# Side-chain preferences at a nanobody interface with nicotinate-nucleotide adenylyltransferase

The target is nicotinate-nucleotide adenylyltransferase from Flavobacteriaceae: MKNYLKVFLLIGLTNLTIAQNDIAHLALPNPLVYNNSETILNSEYLTTVTNKEFPVNVQNLQNAVANYNIKTSDVYLSKIDSDYIVKFKQANNFITASYDKDGQLLTCQENYKSIKLPYVLSSKLIKEYPNWGIKKVDCEIQYTKDKQHSEIIYRVLINNKNKSKRIALTL

The starting binder is a 117-residue nanobody: QWQLVESGGGLVQAGGSLRLSCTASGFTVSTAGTGWYRQTAGNEREWVAFIRTDGDIDYADSVKGRFTISRDNAKNTVYLQMNSLKPEDTAVYYCAAEGGFSLGASWGQGTPVTVSS

Predicted structure:
Amino acid sequence: MKNYLKVFLLIGLTNLTIAQNDIAHLALPNPLVYNNSETILNSEYLTTVTNKEFPVNVQNLQNAVANYNIKTSDVYLSKIDSDYIVKFKQANNFITASYDKDGQLLTCQENYKSIKLPYVLSSKLIKEYPNWGIKKVDCEIQYTKDKQHSEIIYRVLINNKNKSKRIALTL
Amino acid sequence: QWQLVESGGGLVQAGGSLRLSCTASGFTVSTAGTGWYRQTAGNEREWVAFIRTDGDIDYADSVKGRFTISRDNAKNTVYLQMNSLKPEDTAVYYCAAEGGFSLGASWGQGTPVTVSS
């Protein structure tokens, strides 16, 4: 049985300081403008979870996860074979990520509010619940490195006059 | 295994108040969205109130302004304060938690509430 110490790291990413104000800088050529010769550390994650229909602030959080270098953390212990748990937060959006000691992203649990419901799911709701309105759409994503795709759940609040329902949907 | 136990139901006159409690075990209530539902005989369960992990709260229109959901993380408990009760609030009240990346919810066994006119 393998014995190791898990190191828990909580990082509060307070909204506006995480690349959210620099969308134009993200569009610039990477190596010259950013003075950054490093490649994206966890590009597989972005390829798996990227969705252009997500709000820009959600995409910025996902980019922060992919580009985070755990080795620059004040609590990094290179001699210990441990997982690092990092929480990324902006407003009401959260990503809890785990990294190995080499900076490889192992898992993400992501929670977003006010996500646009994909057409295939909204079409299904209209057929099953005629005359009901959508009030809120929350989105949960689970990424695991060993899987080829992420799992996504939409949690939808619908109402009709005085009746309300909470519904869980997946693609 | 997630478990939820409701308590605080009973008989009350119209205009009265009750406070329901939902105590969780097997998980921490701050890590899952938790809510209250109610059911009368022969009908579907009706959603009543919900509190998300970040503390954001929603109410069904039929109870807004009369019911208040809250969470006590130290006691691992979610409450439903029910004021200005009406006979149509008579139902079995259930607590439910969403999370663990599951389409289904974990449910309690229910606590009956009767509002007499």

The site lies mainly on the target's β-strands, where the basic residues K113, K135, K136, R155, K165 and R166 accompany the acidic D138 and E140 and the hydrophobic F94, I153 and L157. The nanobody meets this surface with CDR2, CDR3 and part of its framework. Numbering is sequential along each chain and follows no antibody scheme.

Nothing here is measured in the laboratory: every structure and every effect is a computed prediction. Each design is built on the current lead, the best binder up to that point, and compared with it.

## The CDR2 and CDR3 loops

The first design carries D54R and is predicted to bind far more weakly than the starting nanobody, which remains the lead. In CDR2, D54 rests against target F94 and forms a salt bridge with target K113. Arginine reverses the charge facing that lysine, probably turning attraction into repulsion, although the variant cannot be placed reliably on the target.

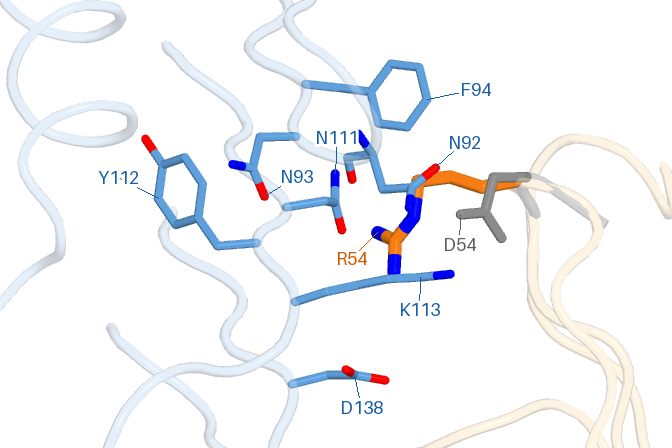
D54R near target F94 and K113, with the old side chain in gray, the new one in orange and target residues in blue. Only one of the repeated predictions is pictured each time, with dashes for its possible hydrogen bonds; the discussion ignores those that don't recur across predictions.

Versus the current lead, T53Q/G99P/L103P is predicted to bind better, and all three substitutions are carried forward. In CDR2, Q53 lies against target F94, whereas threonine has no stable partner. Neither CDR3 proline makes a steady contact, and the packing of L103 on target A168, L169 and T170 is lost. Binder R52 exchanges its salt bridge to target D138 for contact with F94 and a hydrogen bond to the N92 backbone, while binder D54 gains a salt bridge to target K89. Closer CDR2 packing or a stiffer CDR3 could explain the gain, but no single substitution can be credited.

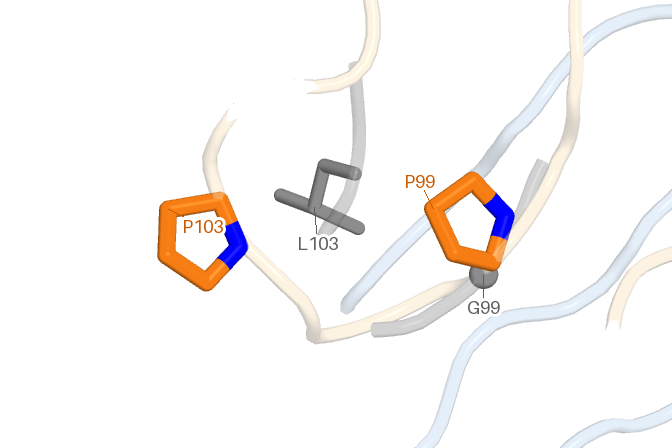
G99P and L103P, with no target residue near enough to be drawn.

The binder with D56Y/E98L/G100R should bind far less avidly than the current lead, and it has no dependable modelled pose. In the lead, CDR2 residue D56 pairs with target K113, CDR3 residue E98 pairs with target R155 and R166, and G100 only grazes the surface. Removing both carboxylates from a basic site is a plausible cause, though the three effects are not separated.

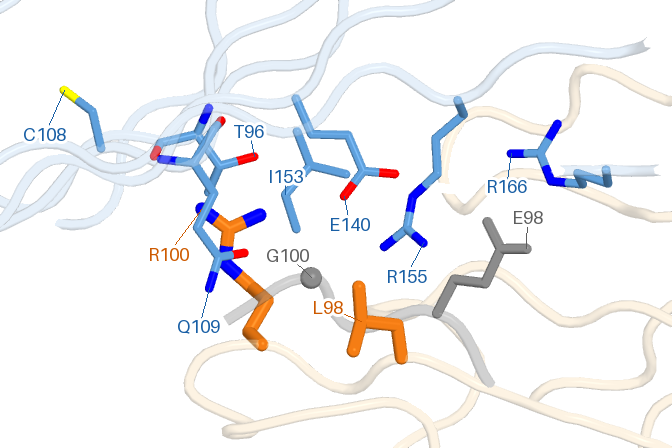
E98L and G100R beside target Q109, E140, R155 and R166.

## Binder position 52 and its surroundings

With R52N, the nanobody is predicted to bind far more weakly than the current lead. R52 extends from CDR2 to lie along target F94 and K113 and hydrogen-bond to the backbone of target N92. Asparagine is polar but much shorter, and may be unable to span that distance. No reliable complex emerges.

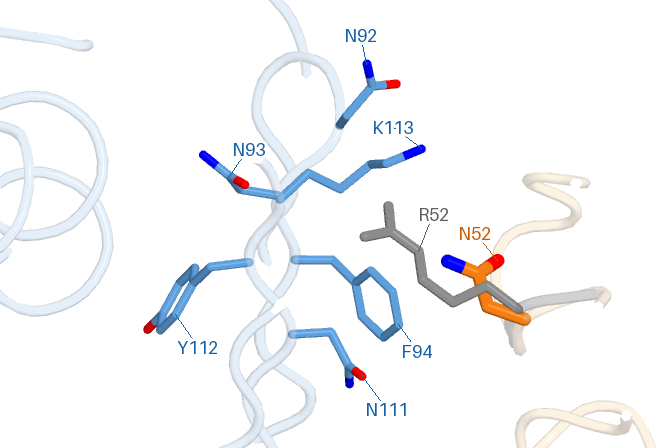
R52N beside target N92, F94 and K113.

Relative to the current lead, F50N/R52I/D58Y binds far worse in the prediction, leaving its placement uncertain. Besides replacing R52, it removes the ring of F50 from target R166 and the charge of D58 from target K136. Any of these CDR2 losses could contribute.

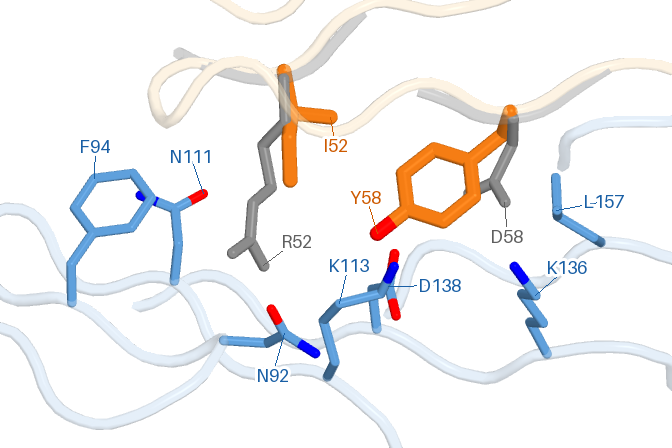
R52I and D58Y among target F94, K113, K136 and L157.

The binder with R52L is expected to hold the target far less avidly than the current lead, and its pose is unresolved. Leucine could in principle pack against target F94, but its side chain cannot donate a hydrogen bond to target N92. Hydrophobic bulk alone appears insufficient in this arrangement.

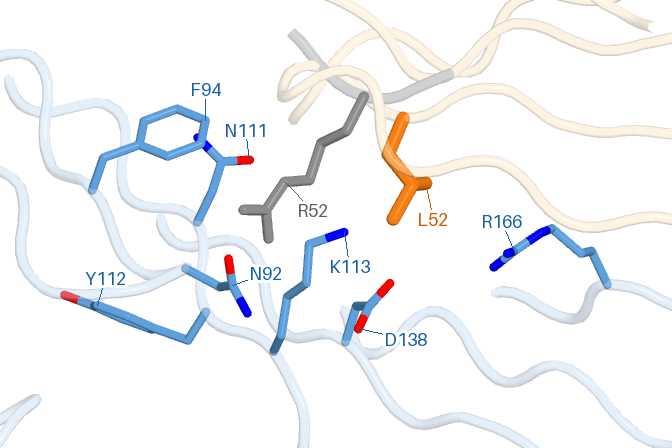
R52L with target N92, F94, K113 and D138.

Evaluated alone, R52I gives far weaker predicted binding than the current lead, again without a trustworthy pose. Isoleucine is β-branched and has neither the reach nor the polar tip of arginine. Together, the asparagine, leucine and isoleucine variants suggest that this lead relies on a long hydrogen-bond donor here.

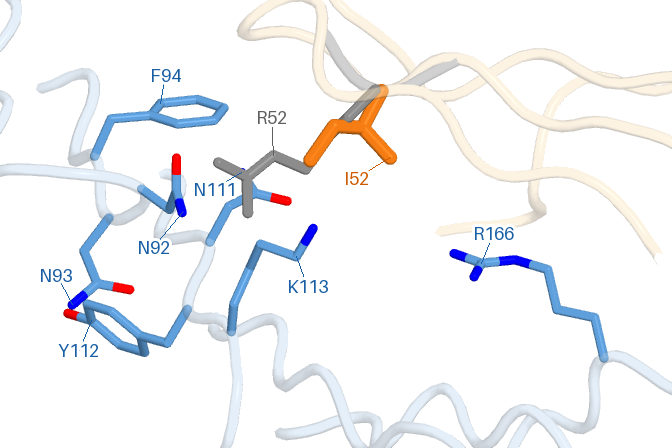
R52I near target N92, F94 and K113.

Against the current lead, R52E/D56S/F101S is computed to bind far worse, with no settled geometry. It reverses the charge at position 52, removes an acid paired with target K113, and strips CDR3 of the ring that covers target E140 to Q142 and E151 to I153. Serine can replace neither the charge nor the broad packing surface, but the share of each substitution is unknown.

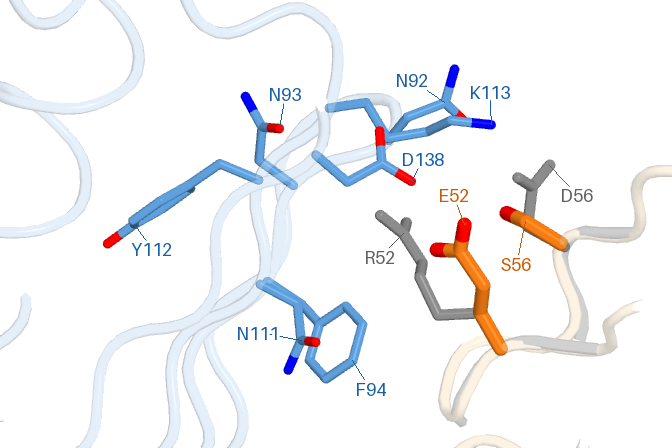
R52E and D56S near target F94, K113 and D138.

## Around target R155 and R166

The binder with F50E/D56Y/E98W should engage the target far less avidly than the current lead, and it cannot be positioned with confidence. Aromatic residues replace the acids that pair with target K113, R155 and R166. A glutamate at position 50 might pair with target R166, but any such benefit seems too small to offset the losses.

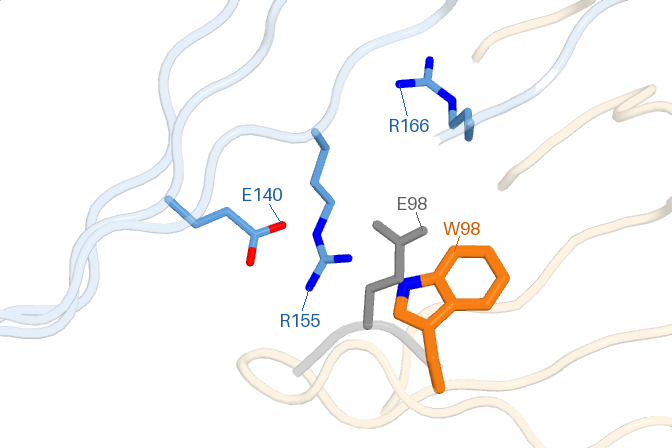
E98W beside target E140, R155 and R166.

The design carrying E98R is predicted to bind more weakly than the current lead, and in a different pose. Whereas E98 bridges target R155 and R166, R98 forms salt bridges with target D22 and D74, packs against V75 and L77, and hydrogen-bonds to S78 and the N21 backbone. Repulsion from the two target arginines may be what displaces the binder.

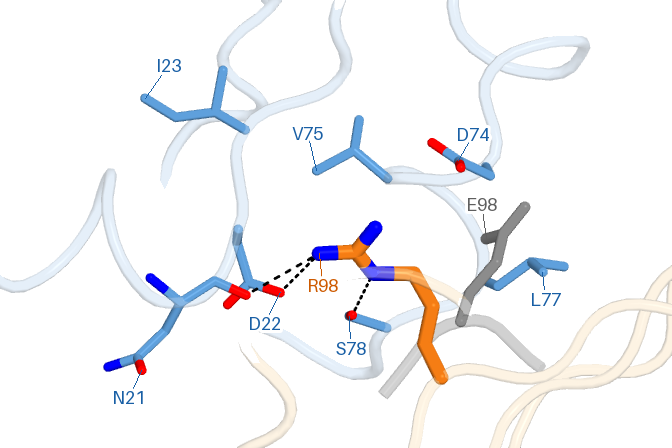
E98R with target N21, D22, D74, V75, L77 and S78.

Versus the current lead, G100R is predicted to bind far better, and it becomes the new lead. The glycine brushes target E140, I153 and R155, and the arginine makes only glancing contact with target Q109, E110, N111 and E140, so local contacts do not explain the size of the gain. The pose shifts, however: binder R52 leaves target N92, F94 and K113 to pair with D138, close to the positive charges of K136 and R166. The earlier loss with D56Y/E98L/G100R therefore probably involves one or both of the other substitutions.

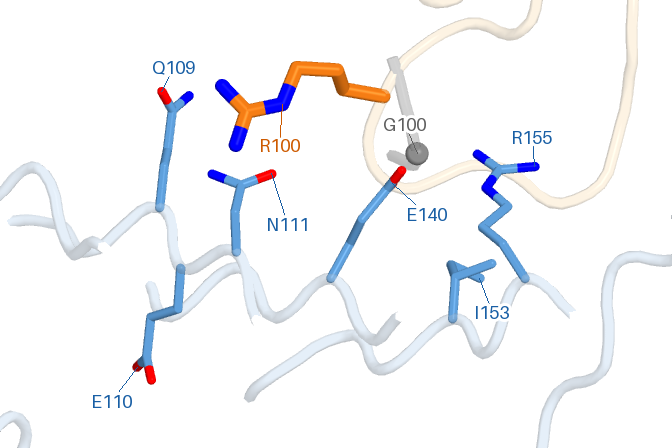
G100R among target Q109, E110, N111 and E140.

The binder with D56S/F101S/S102G is expected to bind far less avidly than the current lead and yields no credible complex. In the shifted pose, D56 pairs with target K113 and K136, while F101 lies over target Q109 and E140 to Q142. Backbone hydrogen bonds link F101 to target E140 and S102 to target R155. The substitutions remove charge and packing together, and glycine may also loosen the loop.

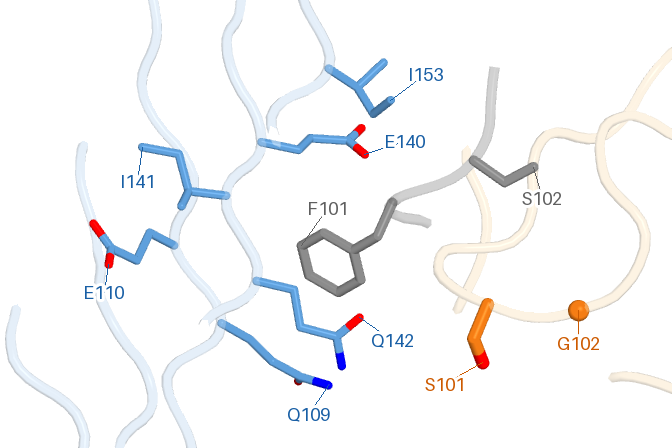
F101S and S102G near target Q109, E140, I141 and Q142.

## CDR2 opposite target D138

Evaluated on this background, R52E is predicted to bind about as strongly as the current lead and is not retained. Arginine pairs with target D138 but sits near K136 and R166, whereas glutamate pairs with target R166 but sits near D138 and E140. Binder D56 also comes close to target D138. On this mixed patch, either charge seems to bring both attraction and repulsion.

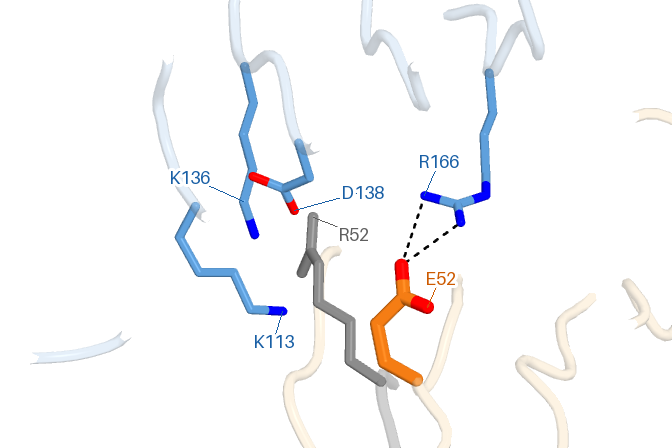
R52E among target K113, K136, D138 and R166.

Compared with the current lead, R52H binds better in the prediction and is carried forward. Histidine only lightly touches target K113, K136, D138 and R166. Being shorter and mostly neutral, it may relieve enough repulsion to outweigh both the lost salt bridge and the new proximity of binder D58 to target D138. The earlier need for arginine thus appears specific to the earlier pose.

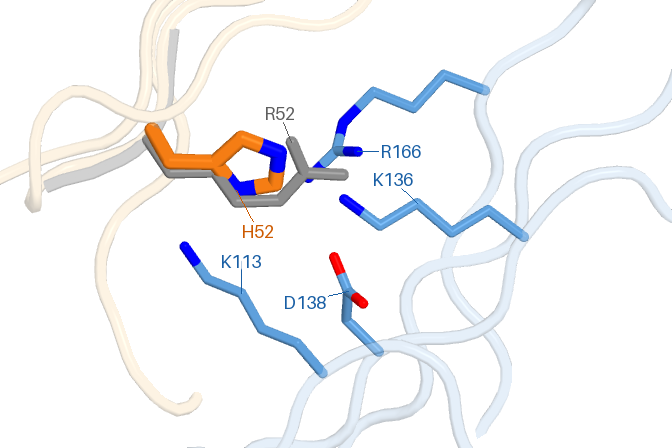
R52H among target K113, K136, D138 and R166.

## Aromatic and acidic contacts across the strands

The binder with D54G/F101V/S102D should bind far less avidly than the current lead, and its orientation is undetermined. Glycine gives up the salt bridge to target K113, and valine offers less surface than phenylalanine to target Q109 and E140 to Q142. Aspartate adds a charge where S102 makes a backbone hydrogen bond with target R155. These effects cannot be disentangled.

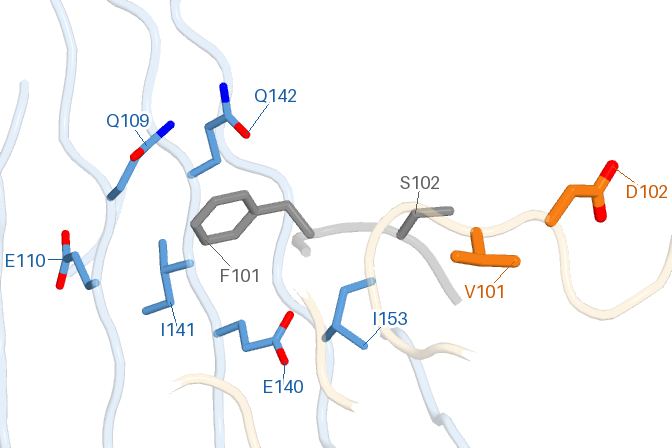
F101V and S102D near target Q109, E140, Q142 and I153.

With E98D, the nanobody is predicted to bind far more weakly than the current lead, with no reliable pose. E98 lies against target R155 and forms salt bridges with both R155 and R166. Aspartate keeps the charge but is one methylene shorter, which suggests that reach matters as well.

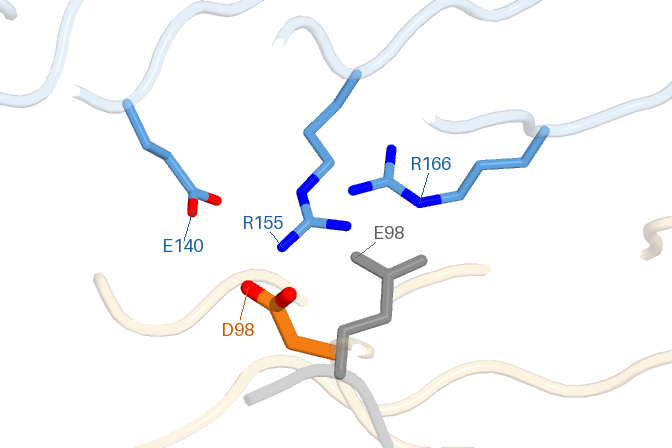
E98D beside target E140, R155 and R166.

Versus the current lead, E98Y is computed to bind far worse, and its placement is likewise uncertain. Tyrosine can stack against arginine, but a neutral ring apparently cannot replace the carboxylate that pairs with target R155 and R166.

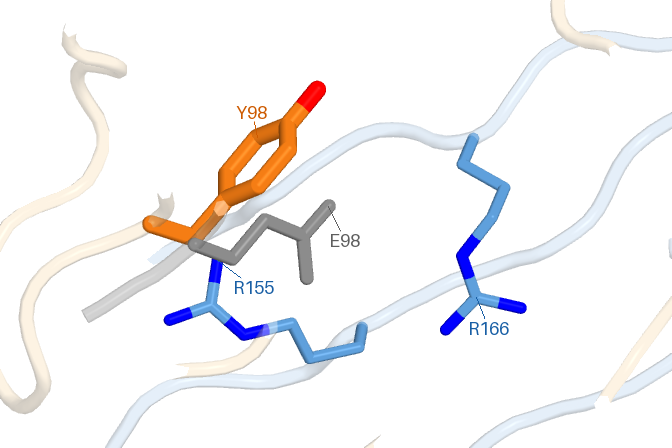
E98Y beside target R155 and R166.

The binder with F50Q should bind about as avidly as the current lead, which is kept. In CDR2, glutamine preserves the packing of phenylalanine against target R166 and adds a hydrogen bond to it. The polar contact may compensate for the loss of the ring.

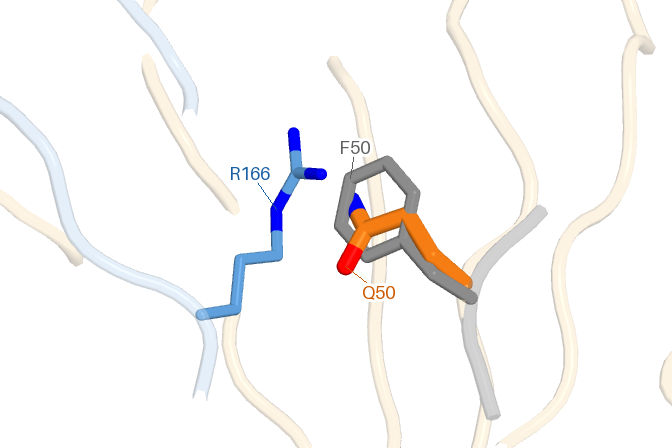
F50Q against target R166.

## The resulting interface

The best design overall carries R52H/T53Q/G99P/G100R/L103P. It has a confidently modelled interface and is predicted to bind far better than the starting nanobody.

Its sequence is: QWQLVESGGGLVQAGGSLRLSCTASGFTVSTAGTGWYRQTAGNEREWVAFIHQDGDIDYADSVKGRFTISRDNAKNTVYLQMNSLKPEDTAVYYCAAEPRFSPGASWGQGTPVTVSS

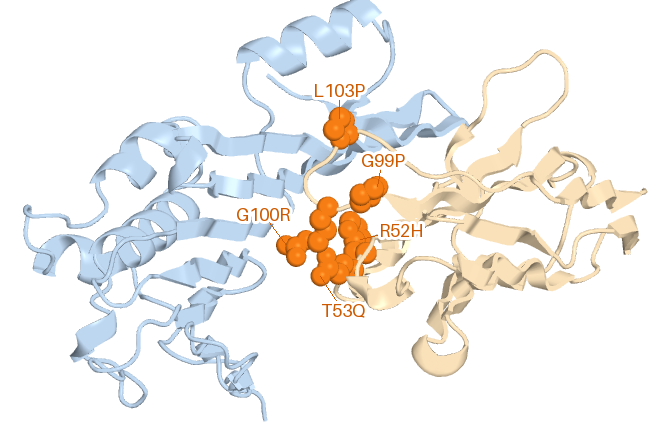
The whole complex, with the target in pale blue, the binder in pale orange and side chains that differ from the start as orange spheres.

The predictions favor a binder that meets the target's basic residues with well-placed acids. The clearest case is glutamate at binder position 98, paired with target R155 and R166, where a shorter acid, an aromatic ring and a positive charge all fare worse. Binder D54 and D56 pair with target K113, and D58 with target K136, although only D54 is tested alone. In the framework, E44 and D61 pair with target K165 and K135, respectively, and W47 lies against target L157 and S164 to R166; none of these three is varied.

In CDR3, the predictions favor arginine at position 100, which hydrogen-bonds to target N111 in the final model. They are also consistent with keeping a large ring at 101 and prolines at 99 and 103, the latter now resting on target I153, though these positions change only in combinations. Position 50 accepts phenylalanine or glutamine against target R166, and with R100 present, position 52 does better with histidine than with arginine or glutamate. The changes to avoid are positive charges at 54 or 98, a shortened acid at 98, and combinations that remove several salt bridges or packing contacts at once.